# Mutating a minibinder against a Streptomyces aminopeptidase

The target, an M1 family aminopeptidase from an unclassified Streptomyces (possibly one domain of it): GTKEEGGATVHEIAHQWWYGVVGNDEYNSPWLDESFAQYANARYYRWDGFECSPDDSWPSATAALTNSMAYWSTHRSEYFQVVYGIGPCVLADLEHVLGAGTMARLIKKYAHDHWYGVSTTADFKKAAQSMTHRDLAPFWRKHRIR

The starting 71-residue minibinder: SKKEKEERKLEFYEREIKRRLKESEERLEIAQAQPNKSGDIKKAIKILKNHIKGYKLALEIAEEELEKVRQ

The site includes a target loop running from N24 to N28, the acidic pair D33 and E34, and a helical surface bearing M69, R76, Y79, F80 and Y84. Binder helix 1 reaches the acidic pair, F80 and Y84, while helix 2 runs from the loop to R76 and F80. Every structure and binding change here is computed, and none has been confirmed by measurement.

## I17->L, I41->M and I61->L

Binder I17 rests against target F80 and Y84, I41 has no lasting contact, and I61 sits among target W72, R76, Y79 and F80. Does this mutant gain or lose affinity relative to the start?

It is predicted to lose a great deal. The binder can no longer be placed reliably, so contacts cannot reveal which mutation is responsible.

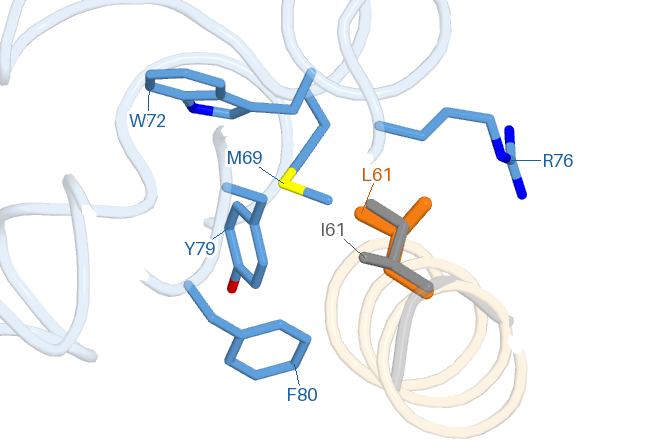
I61->L beside target M69, W72, R76, Y79 and F80, with the old side chain gray, the new one orange and target residues blue. Throughout, dashed lines are the polar contacts of just the one model drawn; the text goes by what most predictions agree on, which may be fewer bonds.

## K53->F

Binder K53, in helix 2, lies against target Y27. Is phenylalanine worth having here?

Probably not; binding is predicted to fall sharply. No trustworthy bound arrangement emerges. Perhaps a rigid, nonpolar ring fits poorly where a flexible, polar side chain lay.

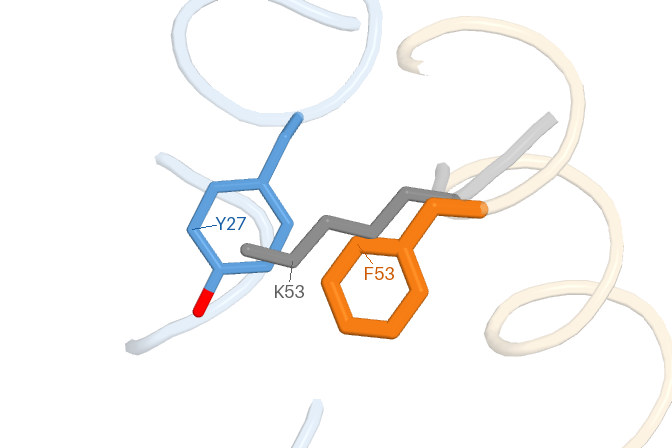
K53->F beside target Y27.

## I61->A

Binder I61 nestles among target W72, R76, Y79 and F80. Would alanine be a gain or a loss?

A predicted loss. The binder's placement becomes uncertain, plausibly because a methyl group leaves too much of this aromatic patch uncovered.

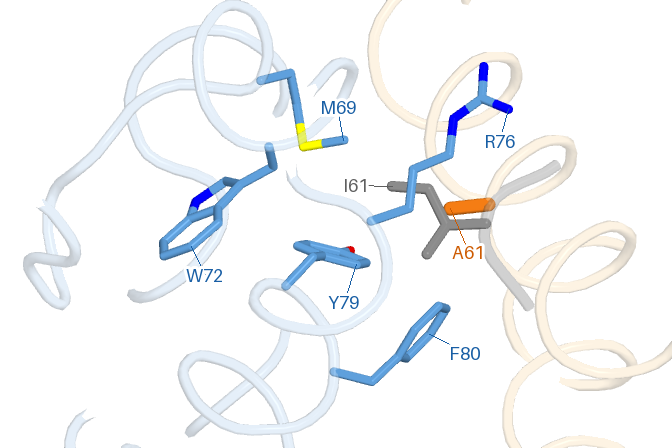
I61->A with target M69, W72, R76, Y79 and F80.

## E64->Q

Binder E64, late in helix 2, forms a salt bridge with target R76. Does affinity rise or fall with glutamine?

Neither, by prediction. Q64 hydrogen-bonds to R76, suggesting that a neutral polar partner suffices. The design keeps E64.

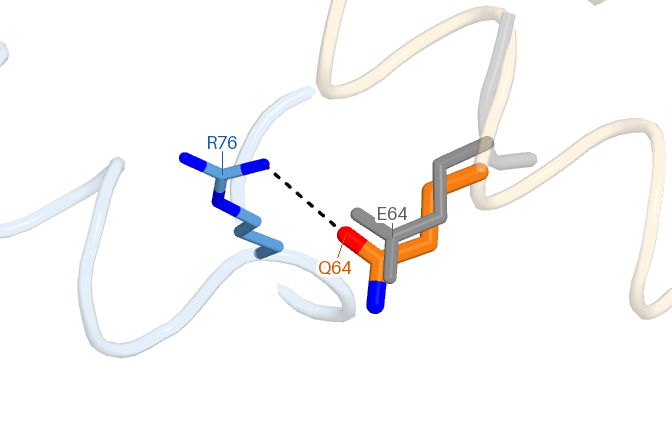
E64->Q beside target R76.

## H51->N

Binder H51, in helix 2, touches target E26 and hydrogen-bonds to the backbone of target N24. Is asparagine worth it?

Probably, yes: a gain in binding is predicted, and this becomes the best design so far. N51 still touches E26 and bonds to its backbone. Binder L57 gains contact with target S73, while binder Y55 loses its hydrogen bond to target D33. The compact amide may fit the loop's backbone better than a ring.

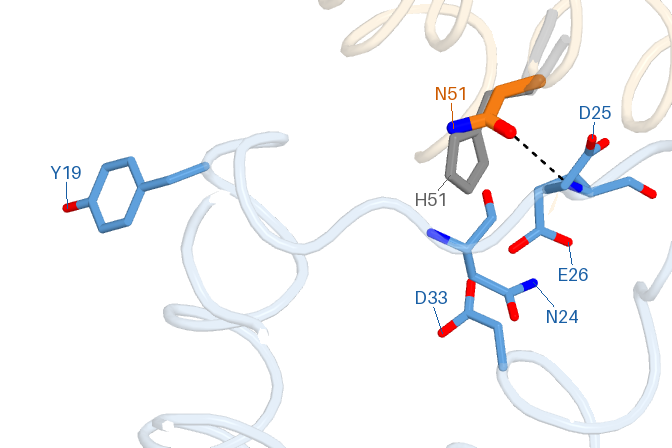
H51->N with target Y19, N24, D25, E26 and D33.

## G54->A

Binder G54, in helix 2, only grazes target E26, Y27 and M69. Would alanine help or hurt binding?

It is predicted to help, and is carried forward. A54 settles against E26 and Y27, and binder I47 and N50 gain contact with target D25 and Y27, respectively. Binder R20 loses its salt bridge to target D33, and binder I61 leaves target W72. The methyl probably fills a small gap, and alanine also favors a helix more than glycine does.

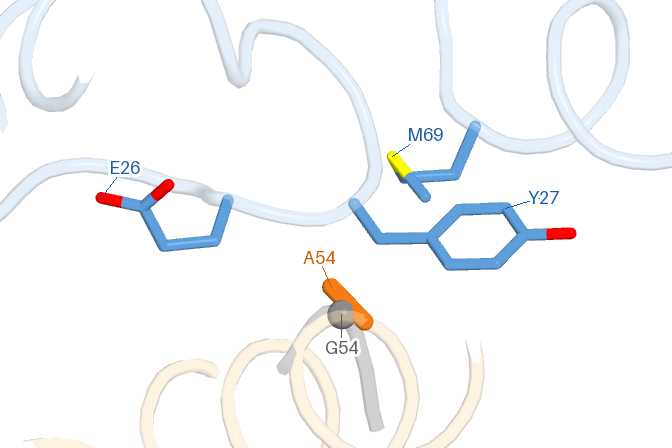
G54->A with target E26, Y27 and M69.

## K2->A, R20->K and K43->L

Binder K2 and K43 make no regular contact. R20, in helix 1, touches target Y19 and pairs with target E34. Does this mutant gain or lose affinity?

It is predicted to gain, so all three mutations join the best design so far. K20 forms salt bridges with both target D33 and E34, L43 brushes target V118, and A2 stays clear. Better charge pairing is a plausible cause, but no mutation is tested alone.

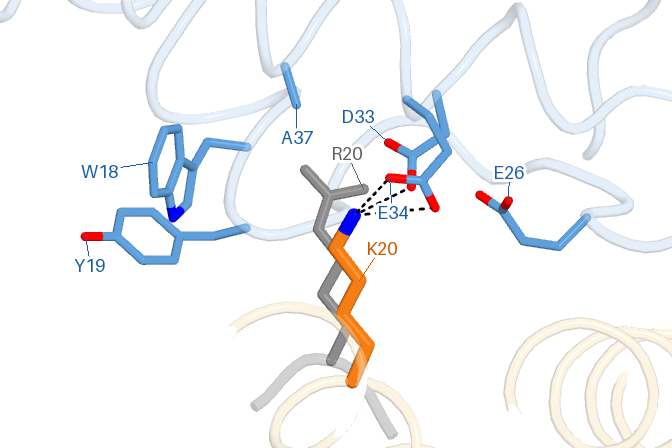
R20->K with target W18, Y19, E26, D33, E34 and A37.

## F12->N, E16->N and I61->W

In helix 1, binder F12 leans on target W47 and E16 has no stable partner. Binder I61 meets target R76, Y79 and F80. Are these mutations worthwhile?

Probably not; a large drop in binding is predicted. Neither asparagine engages the target. W61 extends to target M69, W72 and S73, but the binder shifts, making some new contacts while its I17 loses target F80 and its L57 loses target S73. Tryptophan may be too bulky, though losing the F12 ring could also matter.

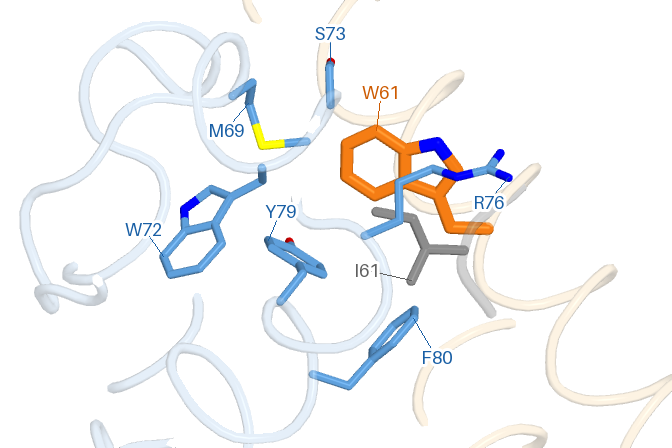
I61->W with target M69, W72, S73, R76, Y79 and F80.

## F12->R, K53->R and Y55->F

Binder F12, K53 and Y55 touch target W47, Y27 and E26, respectively. Would this combination be a gain or a loss?

Neither is predicted, and it is not kept. The new residues retain those partners, which may explain the tie, and R12 adds a hydrogen bond to target Q38. Binder R27 and I41 also reach target W17 and W18, while binder N50 loosens against target D25.

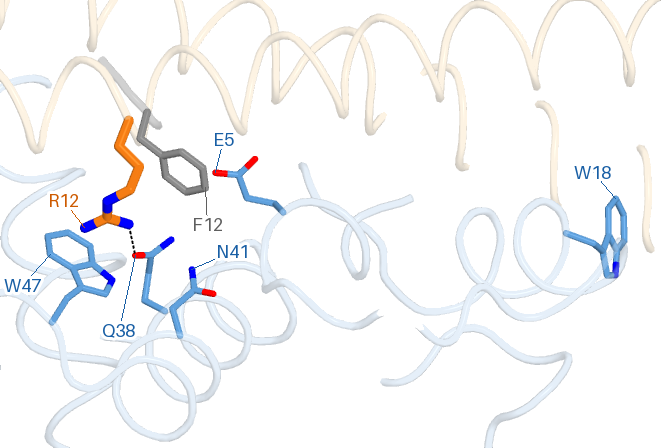
F12->R with target E5, W18, Q38, N41 and W47.

## F12->R, D40->A and K53->R

Binder F12 lies against target W47 and K53 against target Y27, while D40, in helix 2, has no consistent contact. Which way does affinity move?

Neither way in the model, so the mutations are dropped. R12 trades W47 for a hydrogen bond to target Q38, R53 keeps Y27, and A40 remains free. The W47 contact appears replaceable.

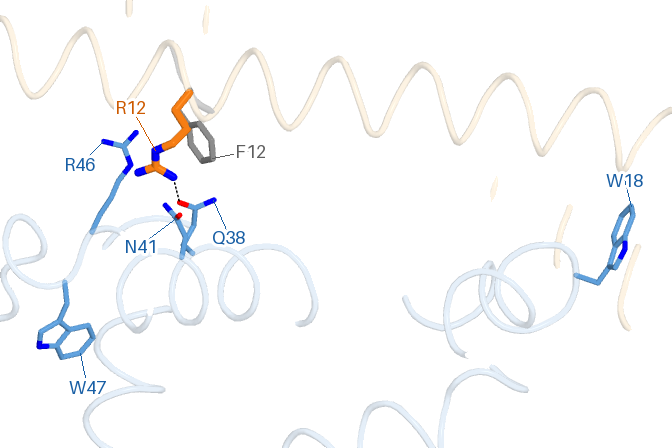
F12->R with target W18, Q38, N41, R46 and W47.

## A54->V

Binder A54 fits against target E26 and Y27. Is the larger valine worth having?

Probably not; binding is predicted to fall. V54 also reaches target M69, but binder N50 loses target D25 and Y27, including its hydrogen bond to D25. The branched side chain may prop the helix away from the loop.

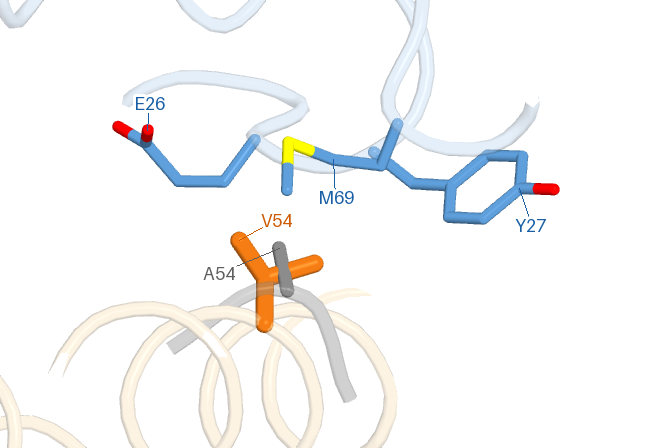
A54->V with target E26, Y27 and M69.

## K53->Q, L57->S and E64->S

Along helix 2, binder K53 touches target Y27, L57 covers target M69 and S73, and E64 pairs with target R76. Do these mutations add up to a gain or a loss?

A large predicted loss. Q53 keeps Y27, but the serines scarcely reach the old partners. Binder I61 regains target W72, while binder I47 and N50 release target D25. Losing both leucine's hydrophobic cover and the salt bridge is a likely cause, with the shares unknown.

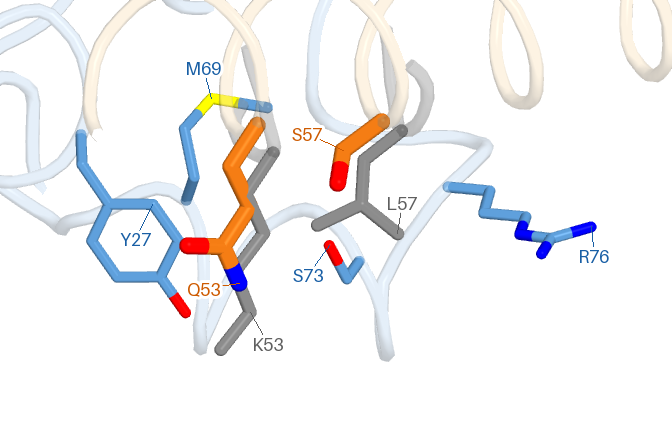
L57->S and K53->Q with target Y27, M69, S73 and R76.

## Y55->F

Binder Y55 rests against target E26. Does removing its hydroxyl raise or lower affinity?

No real change is predicted, and Y55 stays. F55 keeps the E26 contact. The hydrogen bond to target D33 has been absent since H51->N, so the hydroxyl probably has little to contribute.

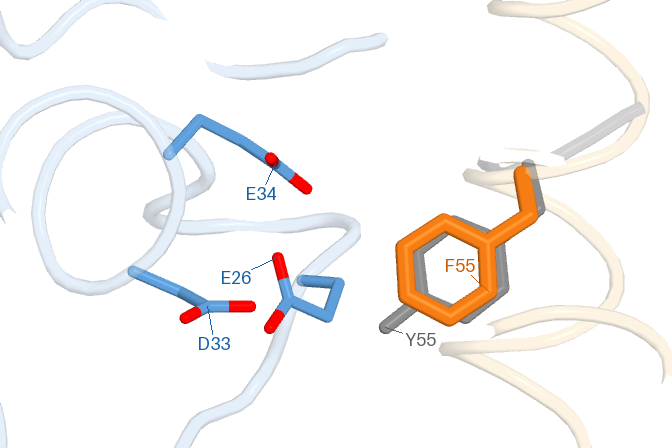
Y55->F with target E26, D33 and E34.

## L57->R, A58->G and K68->R

Binder L57 contacts target M69 and S73, A58 meets target Y79, and K68 skims target S77. Is this set worth taking?

Probably not; much weaker binding is expected. R57 and G58 make only glancing contacts, R68 makes none that last, and binder I47 and N50 lose target D25. Charge near M69 and a helix-loosening glycine could each be to blame.

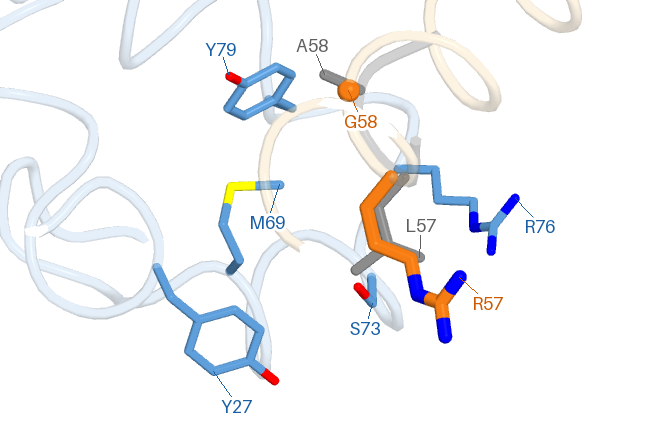
L57->R and A58->G with target Y27, M69, S73, R76 and Y79.

## K53->R

Binder K53 lies along target Y27. Would arginine alone be a gain or a loss?

Neither, in the prediction, so K53 remains. R53 keeps the contact and adds a hydrogen bond to Y27. Both long, flexible side chains seem to suit this spot.

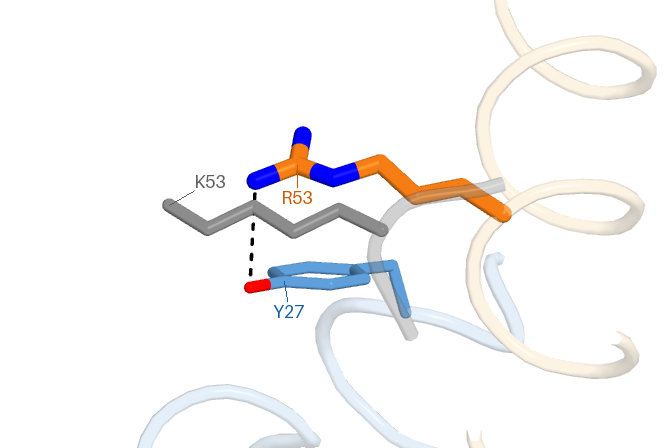
K53->R beside target Y27.

## I61->L

Binder I61 sits against target R76, Y79 and F80. Does leucine alone gain or lose affinity?

Predicted affinity is about the same, and I61 is retained. L61 keeps R76 and Y79 but loses F80, and binder N50 eases off target D25. Similar size probably makes leucine tolerable. This casts suspicion on I17->L or I41->M in the first mutant, although the surrounding design has since changed.

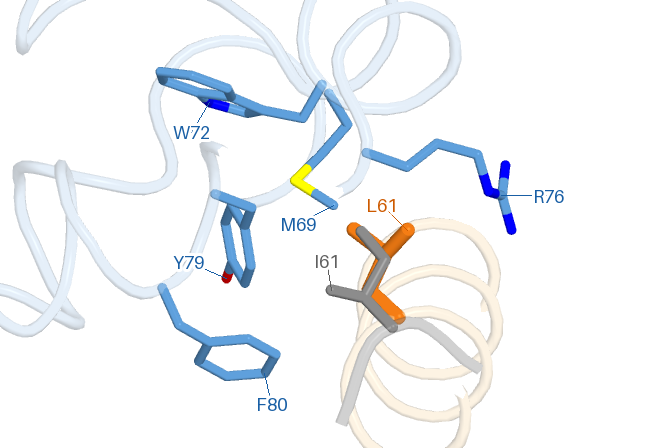
I61->L with target M69, W72, R76, Y79 and F80.

## The final design

The best design overall carries K2->A, R20->K, K43->L, H51->N and G54->A: SAKEKEERKLEFYEREIKRKLKESEERLEIAQAQPNKSGDIKLAIKILKNNIKAYKLALEIAEEELEKVRQ

It is predicted to bind far better than the start, with a confidently modelled interface.

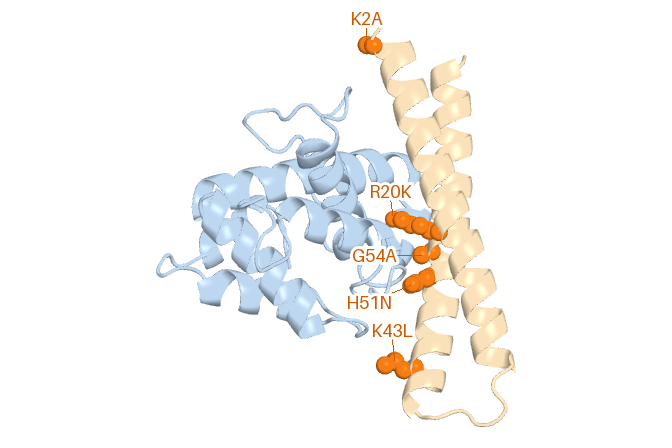
The final complex, with the target pale blue, the binder pale orange and side chains that differ from the start as orange spheres.

## What this target wants

At the target's N24 to Y27 loop, the predictions favor a close fit: asparagine at binder position 51 to bond with the backbone, N50 holding target D25, and alanine at 54, where glycine seems too small and valine too large. Position 53 accepts lysine or arginine, and position 55 tyrosine or phenylalanine.

On the target's helical surface, they favor a medium aliphatic side chain at binder position 61 and, on evidence from combined mutants, keeping L57 and A58. Binder L10, Y13, I17 and A62 also surround target F80, though none is tested alone. Lysine at binder position 20 suits target D33 and E34, while glutamate or glutamine at 64 suits target R76.

The predictions argue against phenylalanine at binder position 53, valine at 54 and alanine at 61. Less directly, they discourage tryptophan at 61, serine or arginine at 57 and glycine at 58. Added contacts offer no predicted benefit in these mutants when they come with a shifted binder or a lost hydrogen bond to target D25.